Client: One arginine near the end of my target is modelled with two hydrogen bonds, a salt bridge and an aromatic ring from my antibody Fv around it. The target is the KH-like domain of the GTPase Der from Symbiobacterium thermophilum.

Target: RRISTRELNDLVREAVALNPPPSDKGRRLKIFYATQPHVSPPGFVFFVNDSELVHFSYQRYLENQLRQTYAFEGTPINLYFRTRE

Starting Fv: VH: QVQLVQSGGGVVQPRRSLRLSCAASGFSISDHSMHWVRQAPGKGLEWVAVIEYVLNVKYYADSVKGRFTVSRDNSKNTLYLQMNSLRAEDTSVYYCARLEFIPTDPGIPNHYLDTWGQGTLVTVSS VL: QPVLTQPPSASGSPGQRVTISCSGSSSNIGGMYVNWYQQLPGTAPKLLIYSNNKRPSGVPDRFSGSKSGTSASLAISGLQSEDEAVYYCAASDDLNDLIWVFGGGTKLTVL

Folding the sequences together gives this model.
């Protein structure tokens, strides 16, 4: 299943507002946008300020938001984070 | 200083193959999705193909799917378009283009084709 | 094949203002940013406007863009003879943002 880019980024914006990323090393994770280049299995790319700021717990949080909203429960989904400055 | 320099065009007979090259300088091709866009003589721009840089996912216009393959060689900083089973309607100037985006506030991707190659003419004629 | 709709031609005299329309759908212009490209005779396209209404460095402020709903517009004020070119609008697809849709192009003639 492919999620529209608008819907995906609305979800990410809401998820970040509900649970802001923690600060680490004096910096906070910032997600610029997300895209779904791959559908089988669903693959999501998050472009961020620094991929080393993505803690496993926050990655799981984003994964759970996707599963709950788009009914991916029981479906393998892959999340990728890339630094873009 | 960011440049895309193209080569590999020419005149070919139908059903033959041709490989186009697009050499990048001033940036690493491994850090950007790269596109091919073509323009038939006297006509408008037609999107052809993309190679996405994070997952190497490829997409093609329906008119070329199954016949064209986009690829890249990161060690040579070069994008390729392999064109097989060429047809007269493939006659076009082929442009490579770099995808860029603005890393600002979260939202809809703010992206565009910021740098284009000079174009390479492919003529498919019997 | 999806194509954004532009008038095939436009014209104006030096110093005048001309506008070029671009019509799409909810799956492209309606959901995504609009870009404009200028193609001077015999040259590659060049980015003119991005993010609906922003100019890259080196593009004069007499070029401006706007978007409303599923339509976009490019305006050129203070028209000059070197503005004679073909202008293309473009947007990526909302469902697959790796795919681009171009307008058919508008040939601008400076009288």

Consultant: That is Arg84. All structures and outcomes here are computed predictions, with nothing measured in a lab. Numbering runs sequentially along each chain. Let's label binder positions heavy-chain or light-chain, so any other numbered residue is the target's.

Client: Heavy-chain Tyr59 hydrogen-bonds to Arg2 and the Pro37 backbone. Is Y59K bad news for binding?

Consultant: No, the prediction is neutral, and the start remains the running best. Lysine loses both bonds and puts a positive charge near Arg2, so the contacts don't explain the tolerance.

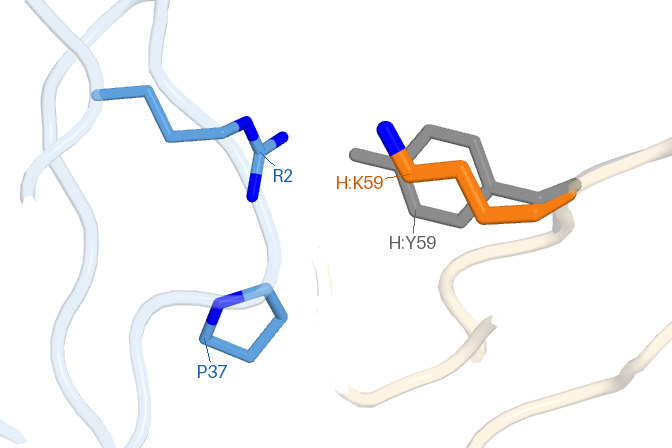
Heavy-chain Y59K, with the old side chain gray, the new one orange, and target Arg2 and Pro37 blue. The close-ups each come from a single predicted structure, whose polar contacts are dashed; only those that persist from model to model count as bonds in the text.

Client: How would heavy-chain Y59W with light-chain D94W rank? The tyrosine makes those same bonds, and the aspartate hydrogen-bonds to Thr5 and Arg6.

Consultant: Level with the running best in predicted binding, so neither is kept. Heavy-chain Trp59 rests against Arg2 and retains the Pro37 bond, while light-chain Trp94 makes backbone bonds with Thr5 and Arg6. These may simply replace what was lost.

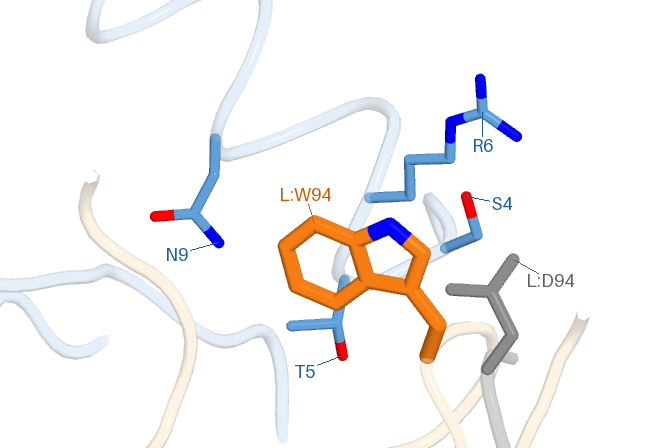
Light-chain D94W beside target Ser4, Thr5, Arg6 and Asn9.

Client: Do heavy-chain V54G and P103Q reduce affinity? The valine touches Val45, Phe47 and Arg82; the proline, Phe32 and Glu85.

Consultant: Yes, predicted affinity drops. Glutamine meets Phe32 and Tyr33, while glycine offers only a backbone bond to Arg82. Uncovering the hydrophobic strand surface may be the cost, though neither substitution is isolated.

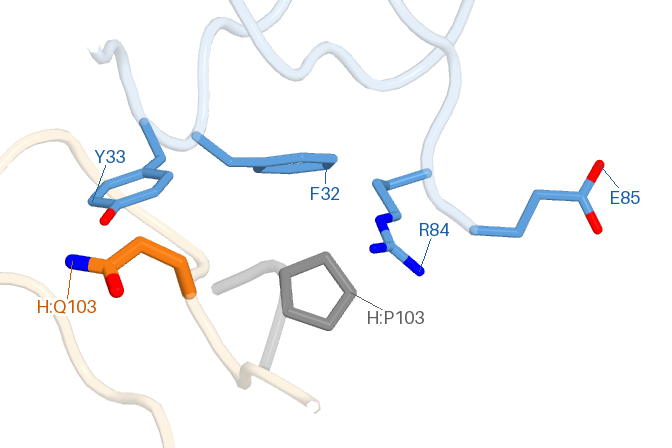
Heavy-chain P103Q with target Phe32, Tyr33, Arg84 and Glu85.

Client: Would heavy-chain P103L with I108Q make a stronger or weaker binder? That proline lies against Phe32 and Glu85, and the isoleucine only grazes Arg6 and Asn9.

Consultant: Stronger, as modelled, and this becomes the running best. Leucine reaches Phe32, Tyr33, Phe47 and Arg84, while glutamine hardly meets the target. A branched hydrophobic side chain plausibly suits those aromatic rings, but the gain belongs to the pair.

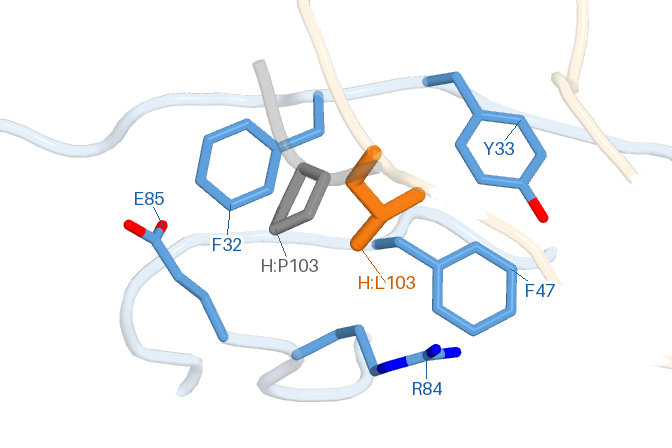
Heavy-chain P103L among target Phe32, Tyr33, Phe47, Arg84 and Glu85.

Client: Tell me plainly whether heavy-chain V57R with F101Y helps or harms. The valine contacts Pro37 and His38; the phenylalanine, Tyr33, Phe47 and Arg84.

Consultant: It harms predicted binding badly. Arginine keeps His38 but leaves Pro37, and tyrosine keeps the ring contacts but loses a backbone bond to Arg84. Either position may resist added polarity.

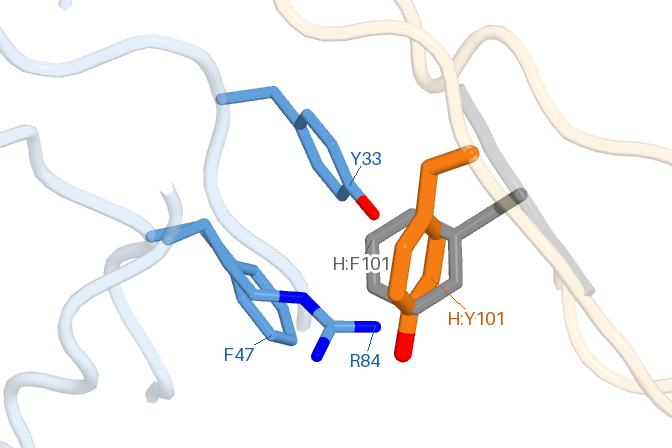
Heavy-chain F101Y beside target Tyr33, Phe47 and Arg84.

Client: Is heavy-chain L103P with light-chain N96H bad news? The leucine sits against the aromatic cluster and Arg84, and the asparagine against Arg2.

Consultant: Yes, modelled binding suffers. Histidine still touches Arg2, but proline retreats to Phe32 and Glu85. That supports leucine's value, although histidine could share the blame.

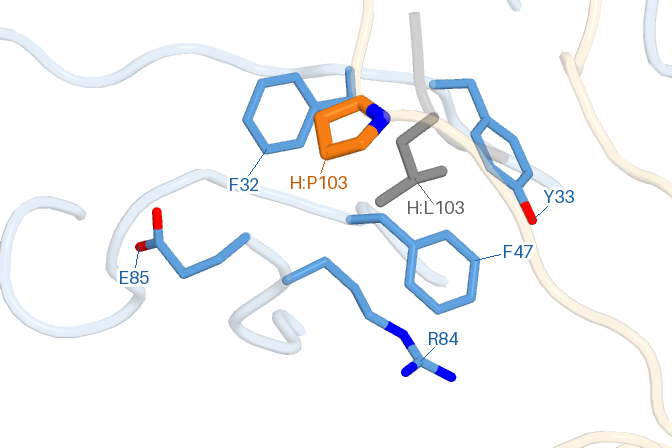
Heavy-chain L103P with target Phe32, Tyr33, Phe47, Arg84 and Glu85.

Client: Where does heavy-chain V54E with Y59D rank? The valine covers Val45, Phe47 and Arg82, and the tyrosine bonds to Arg2 and Pro37.

Consultant: Far below the running best in predicted binding. Glutamate gains a salt bridge to Arg82 but loses Phe47, and aspartate makes no lasting contact. The bridge may not repay the cost of stripping water from a charge beside hydrophobic residues.

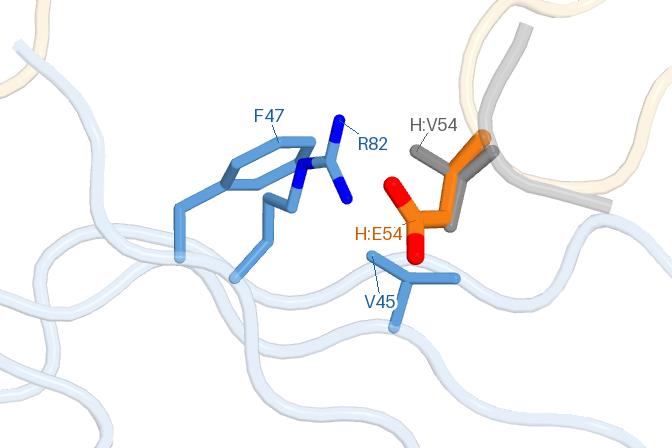
Heavy-chain V54E beside target Val45, Phe47 and Arg82.

Client: Does heavy-chain E52Y with light-chain G30Y reduce affinity? The glutamate rests on Pro37, and the glycine brushes Arg6.

Consultant: Yes, computed affinity falls. The Fv docks differently, with heavy-chain Tyr52 against Glu14 and light-chain Tyr30 lacking a stable partner. Perhaps the original arrangement cannot accommodate one or both rings.

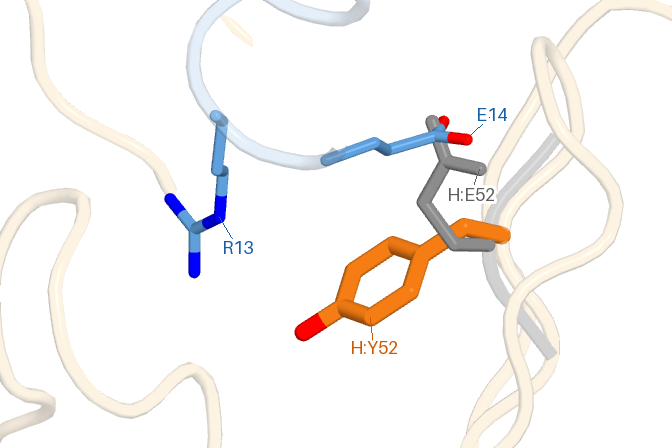
Heavy-chain E52Y near target Arg13 and Glu14, with the old binder laid onto the new pose.

Client: Stronger or weaker with heavy-chain Y59K and L103D? The tyrosine holds Arg2 and Pro37; the leucine, the aromatic cluster and Arg84.

Consultant: Much weaker, by prediction. Lysine again sits near Arg2, and aspartate retains only Phe32. Since heavy-chain Y59K alone was neutral in the starting design, the charge among aromatic rings is the likelier culprit.

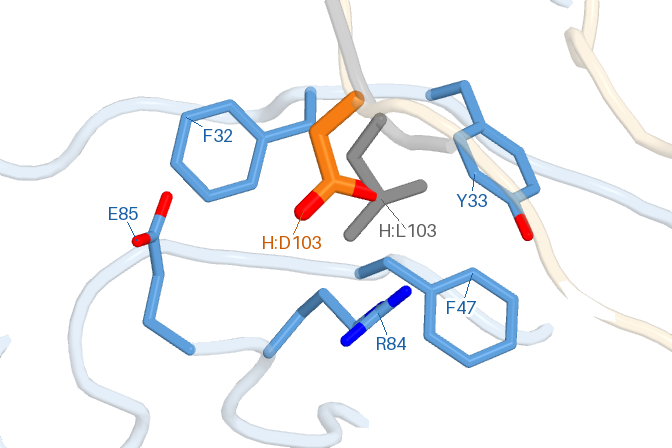
Heavy-chain L103D with target Phe32, Tyr33, Phe47, Arg84 and Glu85.

Client: Does heavy-chain Y59F with T104S help or harm? The tyrosine has its Arg2 and Pro37 bonds, and the threonine just skims Phe32.

Consultant: It harms modelled binding. Phenylalanine touches Arg2 without either bond, serine stays marginal, and heavy-chain Leu103 loses Tyr33. Lysine shed the same bonds without penalty earlier, so the missing hydroxyl is an incomplete explanation.

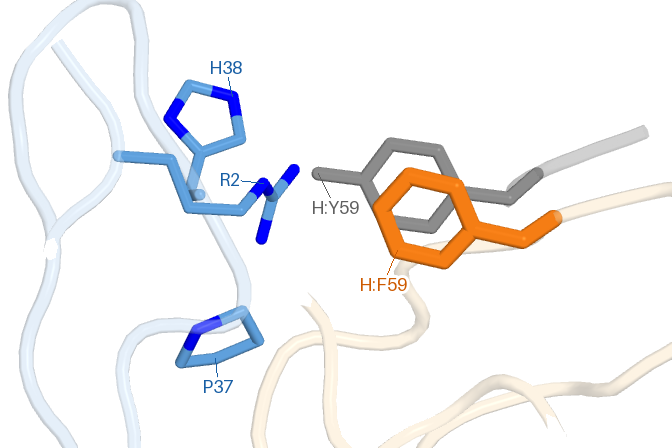
Heavy-chain Y59F beside target Arg2, Pro37 and His38.

Client: Is heavy-chain V57Y with E100D bad news? The valine meets Pro37 and His38, and the glutamate forms the salt bridge with Arg84.

Consultant: Yes, binding is expected to suffer. Tyrosine keeps its neighbours and adds a hydrogen bond to His38, but the salt bridge disappears. Aspartate, one carbon shorter, probably cannot reach, which may outweigh the new bond.

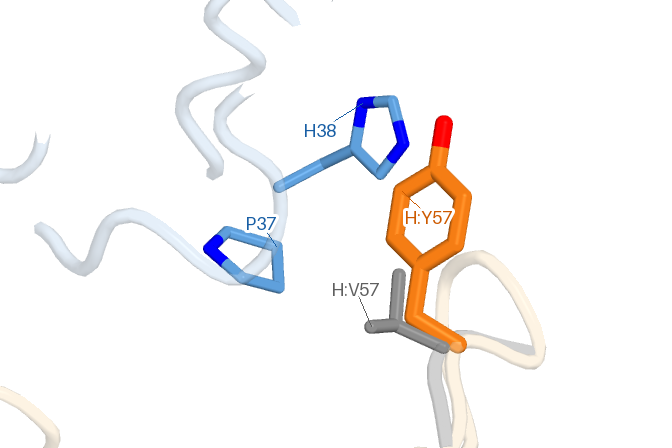
Heavy-chain V57Y beside target Pro37 and His38.

Client: Heavy-chain Gly107 makes only glancing contact with Asn9, Phe32 and Tyr33. How should G107F rank?

Consultant: Above the running best in predicted binding, so it is carried forward. The ring lies against Val12, Arg13 and Val16 on the helix, plus Ile31, and its backbone bonds to Phe32. This lone substitution probably works by covering hydrophobic surface that glycine left bare.

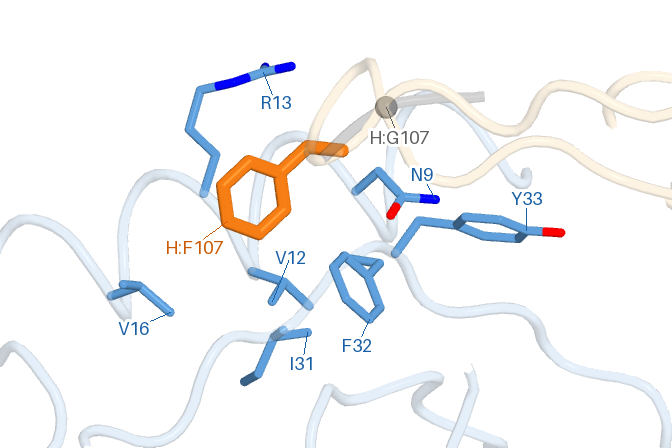
Heavy-chain G107F with target Val12, Arg13, Val16, Ile31 and Phe32.

Client: Do heavy-chain L55I and P106E reduce affinity? The leucine touches Pro37, Val45 and Tyr80, while the proline scarcely reaches Arg13 and Phe32.

Consultant: No, they raise predicted affinity, giving a new running best. Isoleucine keeps Pro37 and Tyr80. Glutamate lies along Lys30 and Ile31, bonding to the latter's backbone. Heavy-chain Phe107 and Gln108 gain backbone bonds to Ile31 and Phe32 respectively, and heavy-chain His111 bonds to Tyr33. A better-seated CDR-H3 loop seems likely, though neither substitution can take sole credit.

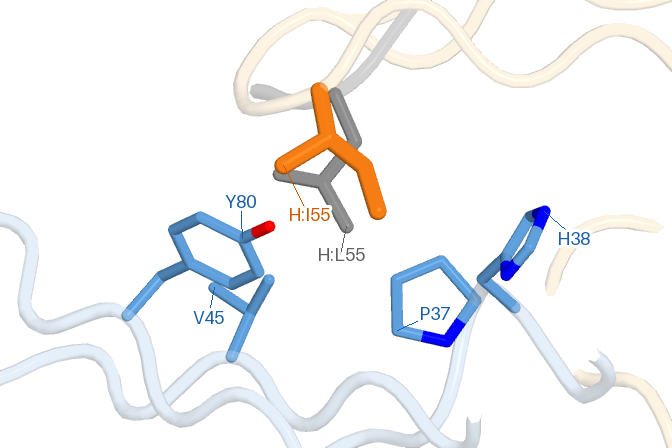
Heavy-chain L55I among target Pro37, His38, Val45 and Tyr80.

Client: With heavy-chain Ile55 against Pro37 and Tyr80, would I55S be stronger or weaker?

Consultant: Weaker, as computed. Serine only grazes Pro37 and His38, and neighbouring heavy-chain Val54 loses Phe47. Hydrophobic bulk here apparently helps seat CDR-H2 on the strands.

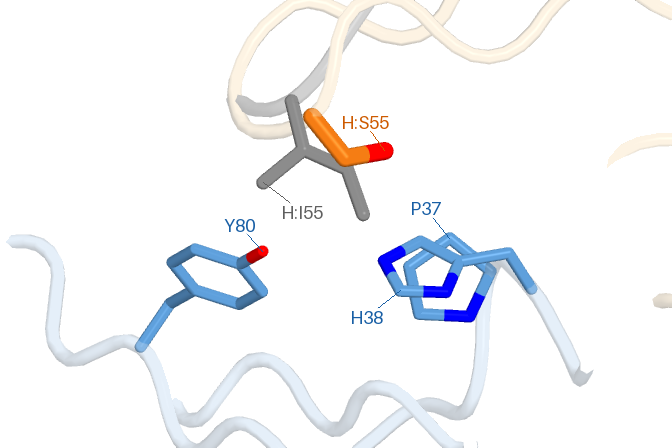
Heavy-chain I55S with target Pro37, His38 and Tyr80.

Client: Heavy-chain Tyr53 leans on Phe47 and Arg82 and hydrogen-bonds to Arg84. Plainly, does Y53R help or harm?

Consultant: It harms predicted binding. Arginine keeps Phe47 but loses the bond and brings its positive charge close to Arg84. Repulsion is a likely contributor.

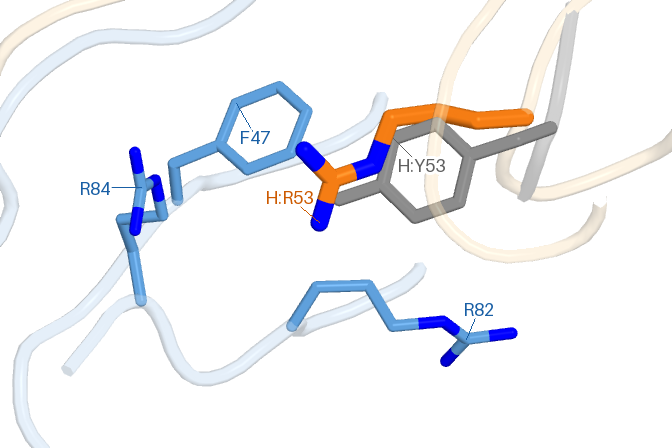
Heavy-chain Y53R beside target Phe47, Arg82 and Arg84.

Client: Is heavy-chain V54Y with light-chain D94E bad news? The valine now contacts Val45, Phe47, Tyr80 and Arg82, and the aspartate bonds to Thr5 and Arg6.

Consultant: Yes, modelled binding suffers greatly. Glutamate gains a bond to Ser4 and a salt bridge to Arg6, but tyrosine loses Phe47, and heavy-chain Glu106 loses Lys30 and its Ile31 bond. The ring may be too large for valine's niche, though the pairing leaves that uncertain.

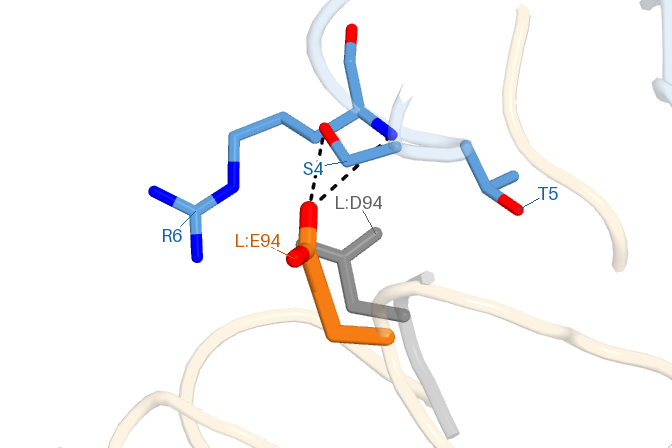
Light-chain D94E beside target Ser4, Thr5 and Arg6.

Client: Light-chain Gly30 bonds to Arg6 through its backbone. How does G30S rank?

Consultant: Below the running best, by prediction. Serine has no persistent contact, and heavy-chain Glu106 and Phe107 lose their bonds to Ile31. Glycine may permit a backbone shape that serine disfavors, but the distant losses have no clear explanation.

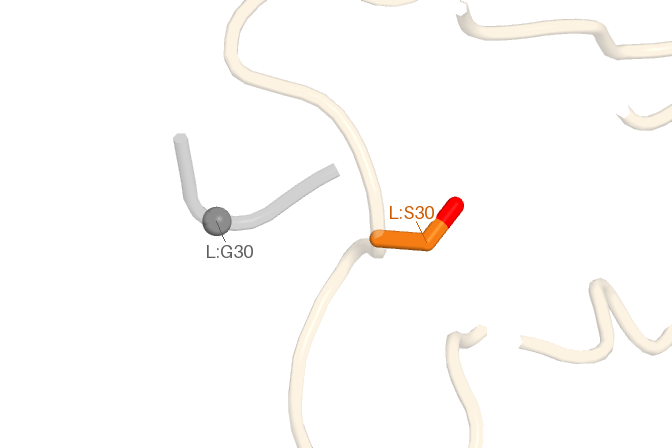
Light-chain G30S, with the old binder laid onto the new pose and no target residue close enough to draw.

Client: Which design is best overall?

Consultant: The one carrying heavy-chain L55I, P103L, P106E, G107F and I108Q, with the light chain unchanged. Its predicted binding is far better than the start's, and its interface is modelled with confidence.

Final Fv: VH: QVQLVQSGGGVVQPRRSLRLSCAASGFSISDHSMHWVRQAPGKGLEWVAVIEYVINVKYYADSVKGRFTVSRDNSKNTLYLQMNSLRAEDTSVYYCARLEFILTDEFQPNHYLDTWGQGTLVTVSS VL: QPVLTQPPSASGSPGQRVTISCSGSSSNIGGMYVNWYQQLPGTAPKLLIYSNNKRPSGVPDRFSGSKSGTSASLAISGLQSEDEAVYYCAASDDLNDLIWVFGGGTKLTVL

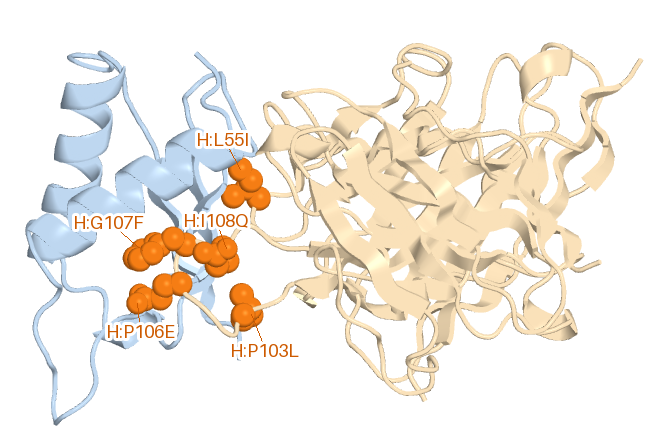
The final complex, with the target pale blue, the binder pale orange and side chains that differ from the start as orange spheres.

Client: So what does this target want from a binder?

Consultant: The predictions favor hydrophobic cover of the right size: heavy-chain Phe107 against the helix and Ile31, heavy-chain Phe101 and Leu103 on the aromatic cluster, and compact heavy-chain Val54, Ile55 and Val57 across Val45, Tyr80 and Pro37. Among these, only heavy-chain positions 107 and 55 have support from single substitutions.

Around that core, they favor heavy-chain Tyr53 and Glu100 as partners for Arg84, heavy-chain Glu106 beside Lys30 and Ile31, and backbone pairing with Ile31 and Phe32. Light-chain Asp94 and Asp97 hold the region around Thr5, and light-chain position 30 is best left as glycine.

They argue against positive charge beside Arg84 and a small polar residue at heavy-chain position 55. Less certainly, since the substitutions came in pairs, avoid charging heavy-chain position 103, shortening heavy-chain Glu100, or making heavy-chain Val54 tiny, charged or bulky. The variants that gained a salt bridge while losing contact between heavy-chain position 54 and Phe47 both have far worse predicted binding.